Mutations in a minibinder against a Thermofilum OB domain-containing protein

An isoleucine on a helix of the target, an OB domain-containing protein from Thermofilum, lay against the first helix of the starting 89-residue minibinder. All structures and binding effects described here were computed, and none was measured experimentally.

Target sequence: MEIVLDAYLKVRVSEITLESIVSEGPNYYLVVSWKGLKLKTRKVCTVGFVESVSEGSRFTDVILGHEGALVLVRVWPDRSVHDSVAGISAGDAVKVLGTLRVFREQVYISPLVLRKVRPEYISEFVRRIEGDREAIFASLVERMPAGENTLKAGKSI

Starting binder sequence: QKEKEFYLEEKNGRYSLYSKNPDDDLDYISARAGSAEELLIFLAILARNYGKDSKVKYRSKGKEETLTVAELIKKVDSGEIKVKDFENQ

This is the structural model for those sequences.
């Protein structure tokens, strides 16, 4: 049962893996399995602690860590989000909204939004991941005919 | 705690749901619905996270009105709000 969403889906850092990515044309989609649902999106929202910030000549890399997993956030200097990087240091709790890219078999987030949050927000965010998925599941099941295993929400937008 | 401002904008039968929030720590929601089912999913997420009585500024055909999430869900379910599904291939 697969649903494609055109929204910044809340996900854990640990869910952003190369194995969970499917390519469709120029786009990379994350597929998250949850209680028999497959949630498919090219747009993600996640949180973590900054492990490092590495400024290079072509881009700035921010490594986010949460729950023992890491994700790369890559900021290009010609993007408006680049100005946000100056306020971010190792140890900071941050929220990122962005799209997924793959380069040389490495997954990274191309951010639209990257900003500091209070560390307490991370626990709240994790609870909201589950709440969002429960709301999605309830909405789909409520409107699905009895005995149907395939959701029509698999039509993309 | 400030109430979040939610917006639902209709353009050519398609709906964009987003939040304007003056607080830096609040969730940023930016979603585009290409079907009634997708719009209902986004509204269900709002209802769970912020309550079904949350206010949404609904903008369609040059008009704006404030409705609750619950009222919007009813309008989509009844077909009063129609989401064009021209994206079928």
């Amino acid at each position: 049962m697969e649903i494609v969403l055109d929204a910044y889906l809340k996900v854990r850092v640990s869910e952003i893996t190369l194995e969970s990515i499917v390519s469709e044309g120029p786009n990379y989609y994350l597929v998250v399995s949850w209680k028999g649902l497959k949630l498919k999106t090219r747009k993600v929202c996640t949180v973590g602690f900054v492990e490092s910030v590495s400024e290079g000549s072509r881009f700035t890399d921010v490594i986010l860590g949460h729950e023992g997993a890491l994700v790369l956030v890559r900021v290009w200097p010609d993007r408006s989000v680049h100005d946000s990087v100056a306020g971010i240091s190792a140890g900071d709790a941050v929220k990122v909204l962005g799209t997924l890219r793959v380069f040389r078999e490495q997954v990274y987030i191309s951010p639209l939004v990257l900003r500091k949050v209070r560390p307490e927000y991370i626990s709240e965010f994790v609870r909201r991941i589950e709440g969002d998925r429960e709301a999605i599941f309830a909405s789909l099941v409520e409107r699905m005919p009895a005995g149907e295993n395939t959701l029509k929400a698999g039509k993309s937008i | 705690q400030k109430e979040k401002e939610f917006y639902l904008e209709e353009k050519n039968g398609r709906y964009s749901l987003y939040s304007k929030n003056p607080d830096d720590d609040l969730d940023y929601i930016s979603a585009r619905a290409g079907s009634a089912e997708e719009l209902l999913i986004f509204l269900a997420i709002l209802a769970r996270n912020y309550g079904k009585d949350s206010k949404v500024k609904y903008r369609s055909k040059g008009k704006e009105e404030t409705l609750t999430v619950a009222e919007l869900i009813k309008k989509v379910d009844s077909g009063e709000i129609k989401v064009k599904d021209f994206e079928n291939q």

That isoleucine, Ile136, was contacted by binder Ile41 and Ile45. The binder's third strand formed a backbone hydrogen bond with target Asp6, and a binder loop reached target Lys95, Leu97 and Arg128. Each step mutated the best design so far, called the incumbent, and was compared with it.

Step 1. Leu26 to Pro with Ser30 to Asn was a predicted gain for binding. In the loop, Leu26 had made a backbone hydrogen bond to target Lys95, whereas Pro26 rested against target Tyr121. On the third strand, Asn30 packed against target Tyr8, which serine had only grazed. Proline may suit an aromatic neighbour and stiffen the loop, but neither mutation was tested alone. Both were carried forward.

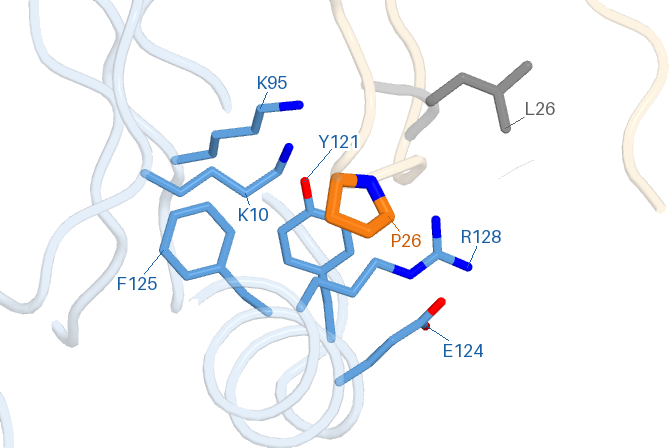
Leu26 to Pro near target Lys95, Tyr121 and Arg128, with the old side chain gray, the new one orange and target residues blue. These views use one predicted model apiece and draw its polar contacts as dashes; the description keeps to bonds found in a majority of the models.

Step 2. Asp25 to Glu with Tyr28 to Ile made predicted binding weaker. Both sat in the loop. Glu25 lost the aspartate's salt bridge to target Arg128, and the smaller Ile28 only brushed target Leu97, where tyrosine had packed. Binder Tyr50 gained a hydrogen bond to Arg128, apparently without compensating. Either mutation could have been responsible, and both were discarded.

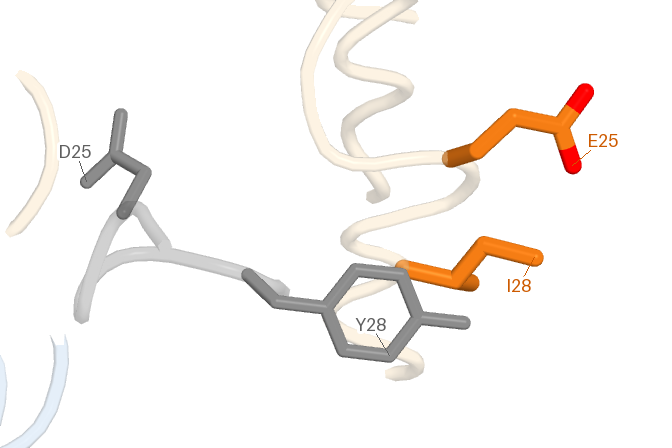
Asp25 to Glu and Tyr28 to Ile, with no target residue close enough to draw.

Step 3. The complex between the target and the Glu87 to Lys variant was predicted to bind more tightly than that of the incumbent. Neither side chain at this loop position touched the target consistently, so the contacts did not explain the benefit of reversing the charge. Lys87 was retained.

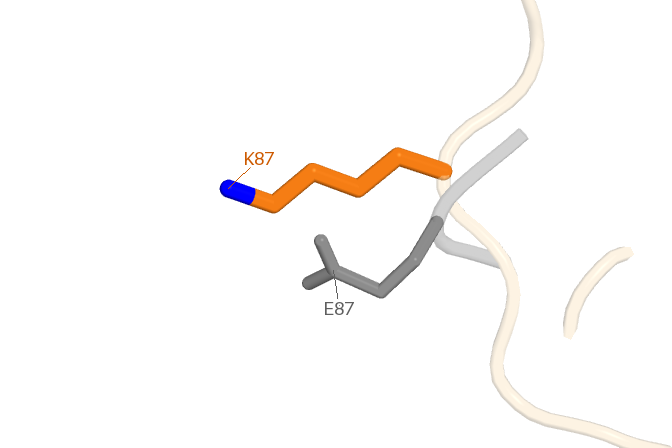
Glu87 to Lys, with no target residue within drawing range.

Step 4. In this model, Ile45 to Tyr appeared to leave the binder much worse at binding the target. Ile45, on the first helix, had packed against target Asp132 and Ile136. The variant could not be placed reliably on the target, perhaps because a large ring did not fit a space suited to a compact aliphatic group. Isoleucine stayed.

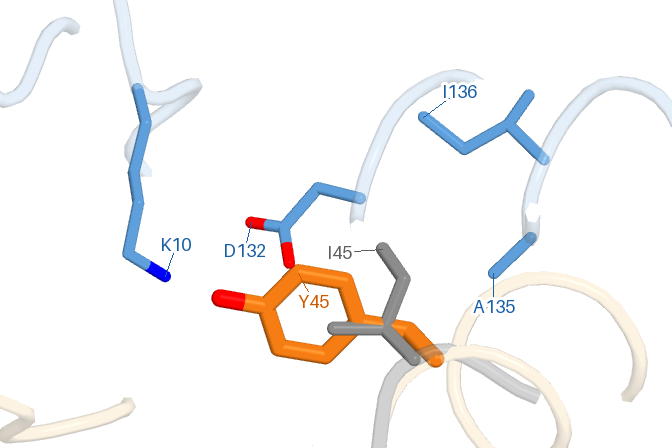
Ile45 to Tyr, overlaid on the earlier pose beside target Asp132, Ala135 and Ile136.

Step 5. When Ile45 to Lys was modelled, the complex was strongly destabilized. Lysine still lay against target Asp132 and Ile136 but formed no salt bridge. Binder Ile41 lost target Leu5, while binder Asp27 paired with target Lys10 and approached the like-charged Asp132. Together with the tyrosine result, this suggested a need for a compact, nonpolar side chain. The mutation was rejected.

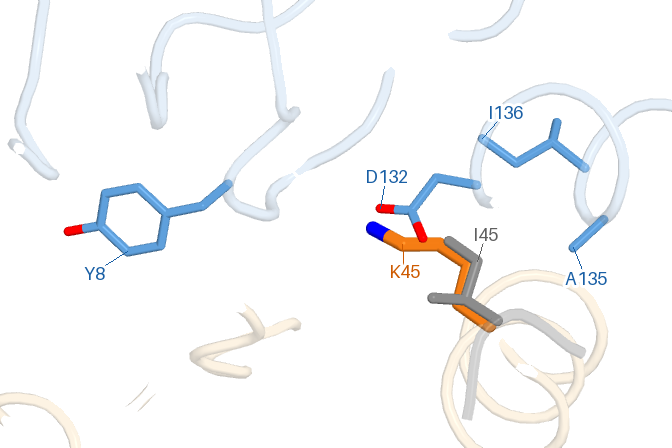
Ile45 to Lys beside target Tyr8, Asp132, Ala135 and Ile136.

Step 6. Ala44 to Tyr was a predicted loss for binding. On the first helix, alanine had touched only target Ala135. Tyrosine kept that contact, extended to target Ala138, Ser139 and Glu142, and hydrogen-bonded to Glu142 and Arg143. The added contacts did not account for the loss, although bulk between the helices may have hindered their fit. Alanine was kept.

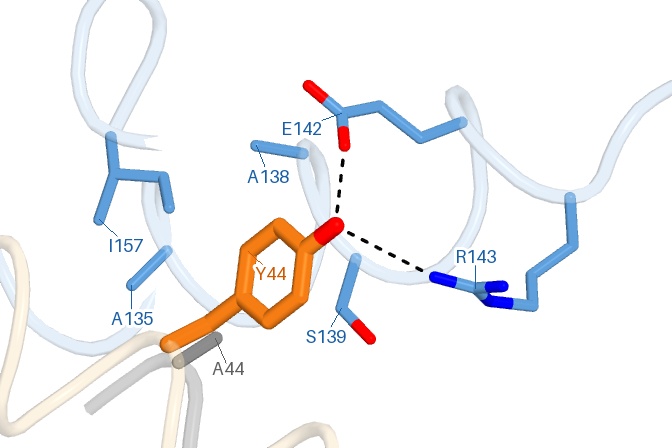
Ala44 to Tyr among target Ala135, Ala138, Ser139, Glu142 and Arg143.

Step 7. Phe42 to Tyr made predicted binding stronger. This first-helix ring still packed against target Ala7, and now also met target Leu5 and hydrogen-bonded to the backbone of target Asp6. The added hydroxyl probably supplied a polar anchor while preserving the aromatic packing. Binder Ile41 lost its contact with Leu5, and binder Asp25 its backbone hydrogen bond to target Lys95. Tyr42 joined the incumbent.

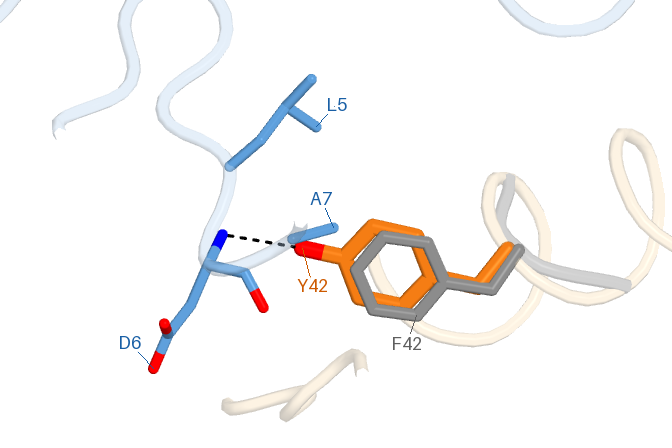
Phe42 to Tyr beside target Leu5, Asp6 and Ala7.

Step 8. The Asp77 to Phe variant was predicted to bind far less tightly than the incumbent. Asp77, on the second helix, had formed a salt bridge with target Arg143. Phenylalanine made no lasting contact, and binder Ala44 came away from target Ala135. The charge pair may have secured this end of the interface, and aspartate was kept.

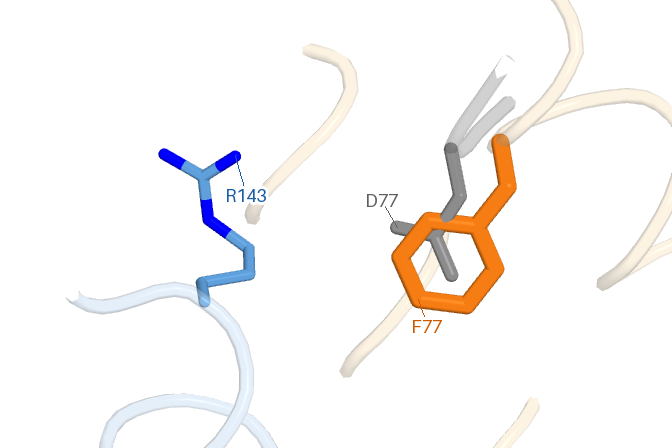
Asp77 to Phe near target Arg143.

Step 9. Asp23 to Glu appeared to leave the modelled binder no better or worse at binding. The longer loop residue preserved the packing and salt bridge with target Arg115 and added a backbone hydrogen bond to it. Binder Asp25 regained its bond to target Lys95, and binder Arg48 touched target Glu134. Either acid seemed adequate, and the incumbent stood.

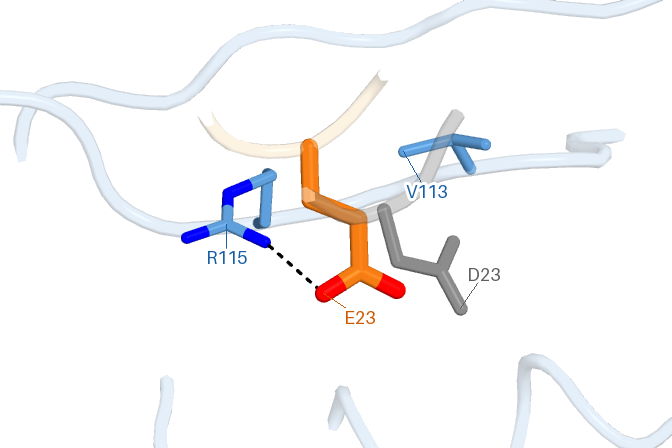
Asp23 to Glu beside target Val113 and Arg115.

Step 10. When Asp23 to Glu and Asp25 to Tyr were modelled together, the complex was essentially unaffected. Glu23 kept the salt bridge to target Arg115 but not the packing. Asp25 had scarcely reached target Lys95, whereas Tyr25 lay against target Leu97. Binder Tyr28 lost contact with target Tyr8. The loop seemed able to trade contacts at little cost, and neither mutation was adopted.

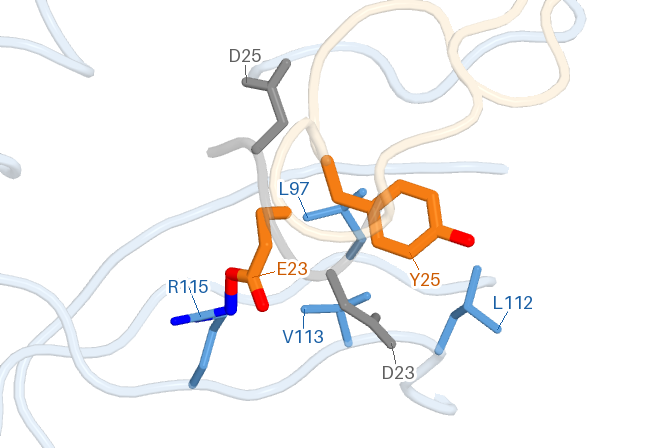
Asp23 to Glu and Asp25 to Tyr near target Leu97, Val113 and Arg115.

Step 11. Asp25 to Lys with Lys87 to Phe was a predicted loss for binding. Neither new loop residue engaged the target steadily. Binder Asp27 gained a salt bridge to target Lys95 and binder Arg48 touched target Glu134, while the Tyr28 contact with target Tyr8 lapsed. Placing lysine near a basic surface or removing the previously favorable Lys87 could each have contributed. Both mutations were dropped.

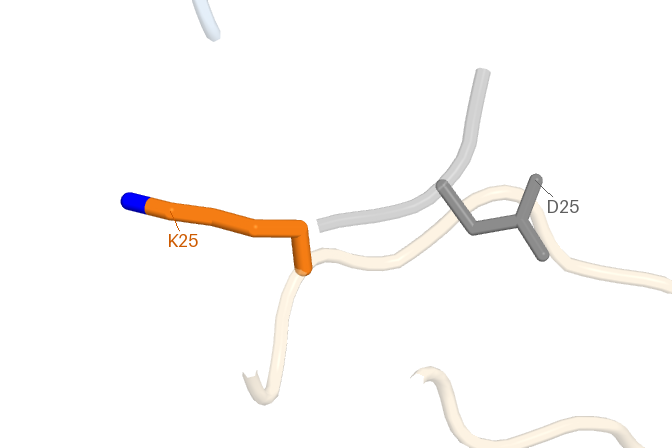
Asp25 to Lys, with no target residue near enough to show.

Step 12. Glu37 to Ile made predicted binding no different. Both first-helix side chains packed against target Leu140, suggesting that glutamate's carbon chain already provided enough nonpolar contact. Binder Tyr28 again lost target Tyr8. Glutamate remained.

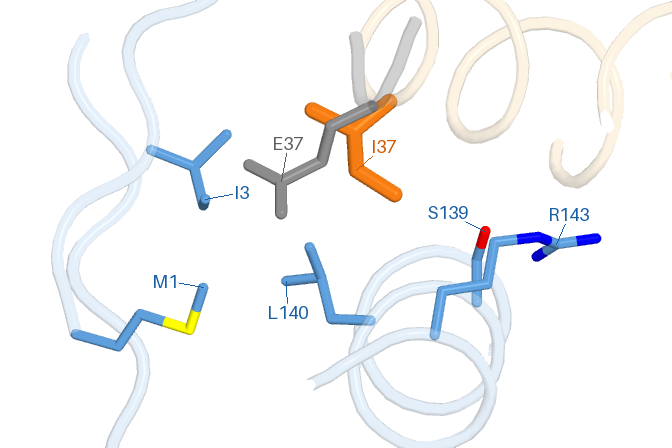
Glu37 to Ile near target Ile3, Ser139, Leu140 and Arg143.

Step 13. The variant combining Arg48 to Thr with Asp77 to Glu was predicted to bind about as tightly as the incumbent. On the first helix, Thr48 retained target Ala135 but lost the arginine's packing and hydrogen bond to the backbone of target Gly131. Glu77 preserved the salt bridge to target Arg143, although it approached the like-charged target Glu142. Binder Tyr28 left target Tyr8. The result was consistent with a need for an acid at position 77, though opposing effects could have cancelled. Neither mutation was kept.

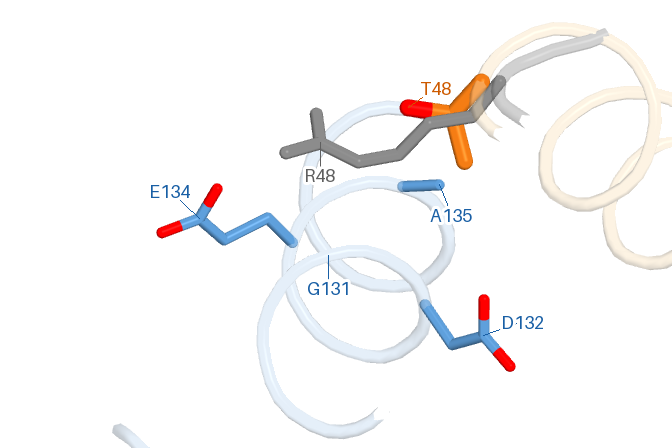
Arg48 to Thr beside target Gly131, Asp132, Glu134 and Ala135.

Step 14. In this model, Ile29 to Phe appeared neither to help nor to harm binding. Neither residue at this loop position had a stable target contact. Nearby, binder Asp25 gained a backbone hydrogen bond to target Arg115, binder Asp27 paired with target Lys95, and binder Tyr28 lost target Tyr8. The incumbent was unchanged.

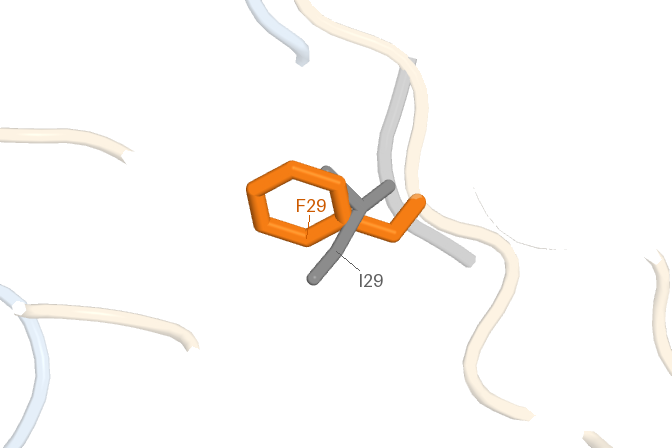
Ile29 to Phe, with no target residue close enough to draw.

Step 15. When Gly34 to Ser was modelled, the complex was about equally stable. This loop position made no persistent target contact with or without a side chain. Binder Asp27 again paired with target Lys95, and binder Tyr28 again left target Tyr8. Glycine was retained.

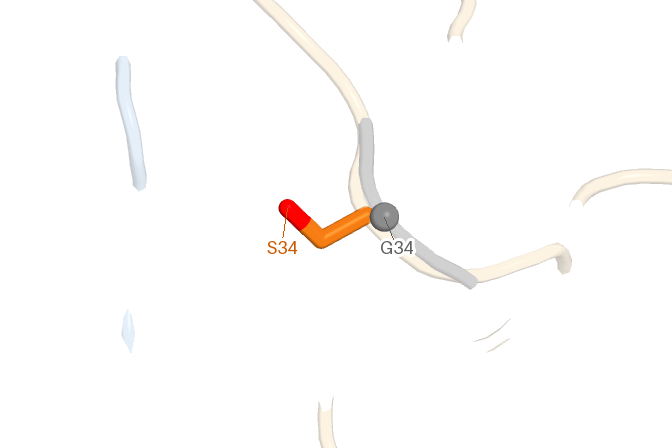
Gly34 to Ser, with no target residue within drawing range.

Step 16. Asp27 to Ala was predicted to be binding-neutral. Alanine gave up the loop's packing and salt bridge with target Arg128, and the Tyr28 contact with target Tyr8 also disappeared. This charge pair apparently contributed little, perhaps because water competed for it. The mutation was not adopted.

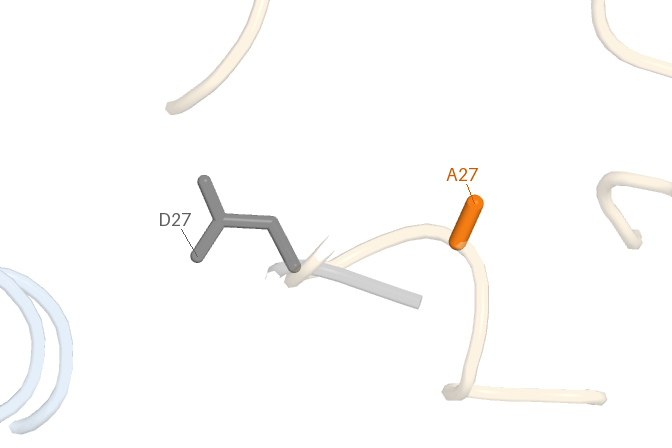
Asp27 to Ala, with no target residue near enough to show.

Step 17. Ile41 to Lys made predicted binding much weaker. Ile41, on the first helix, had packed against target Ile136 and Leu140, and the variant yielded no dependable bound arrangement. Burying a charge against these nonpolar side chains was the likely cost. Isoleucine was kept.

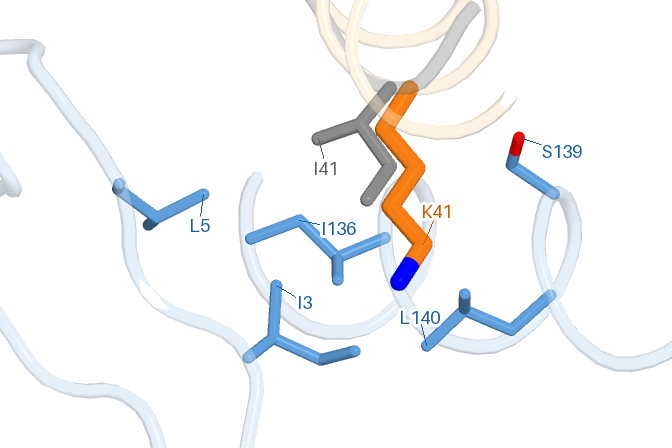
Ile41 to Lys, overlaid on the earlier pose among target Ile3, Leu5, Ile136 and Leu140.

The best design overall emerged from step 7 and carried Leu26 to Pro, Ser30 to Asn, Phe42 to Tyr and Glu87 to Lys. It was predicted to bind far better than the starting design, with a confidently modelled interface.

Final binder sequence: QKEKEFYLEEKNGRYSLYSKNPDDDPDYINARAGSAEELLIYLAILARNYGKDSKVKYRSKGKEETLTVAELIKKVDSGEIKVKDFKNQ

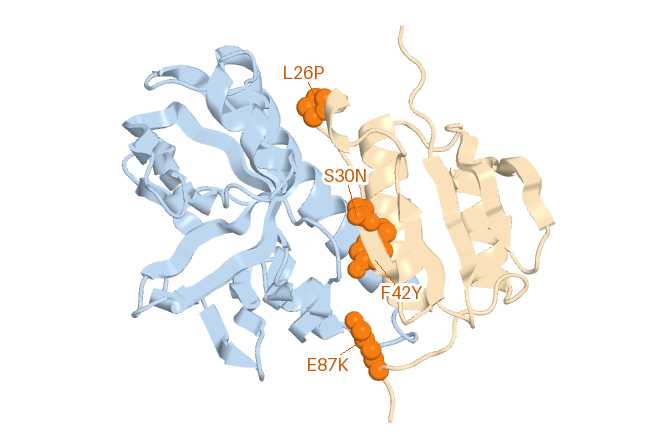
The final complex, with the target pale blue, the binder pale orange and side chains differing from the start shown as orange spheres.

For this target, the predictions favored compact hydrophobic residues at binder positions 41 and 45, covering target Ile136 and Leu140, and a small residue at 44 against target Ala135. They favored tyrosine at 42, whose ring met target Leu5 and Ala7 while its hydroxyl could reach the Asp6 backbone, and an acid at 77 opposite target Arg143. Pro26 against target Tyr121 and Asn30 against target Tyr8 were supported only as a pair, and the preference for Lys87 remained unexplained.

The tested mutations at binder positions 23, 27, 29, 34 and 37 had little predicted effect. The changes most clearly to avoid were lysine at 41 or 45, tyrosine at 44 or 45, and phenylalanine in place of the acid at 77. Added contacts alone did not ensure stronger predicted binding.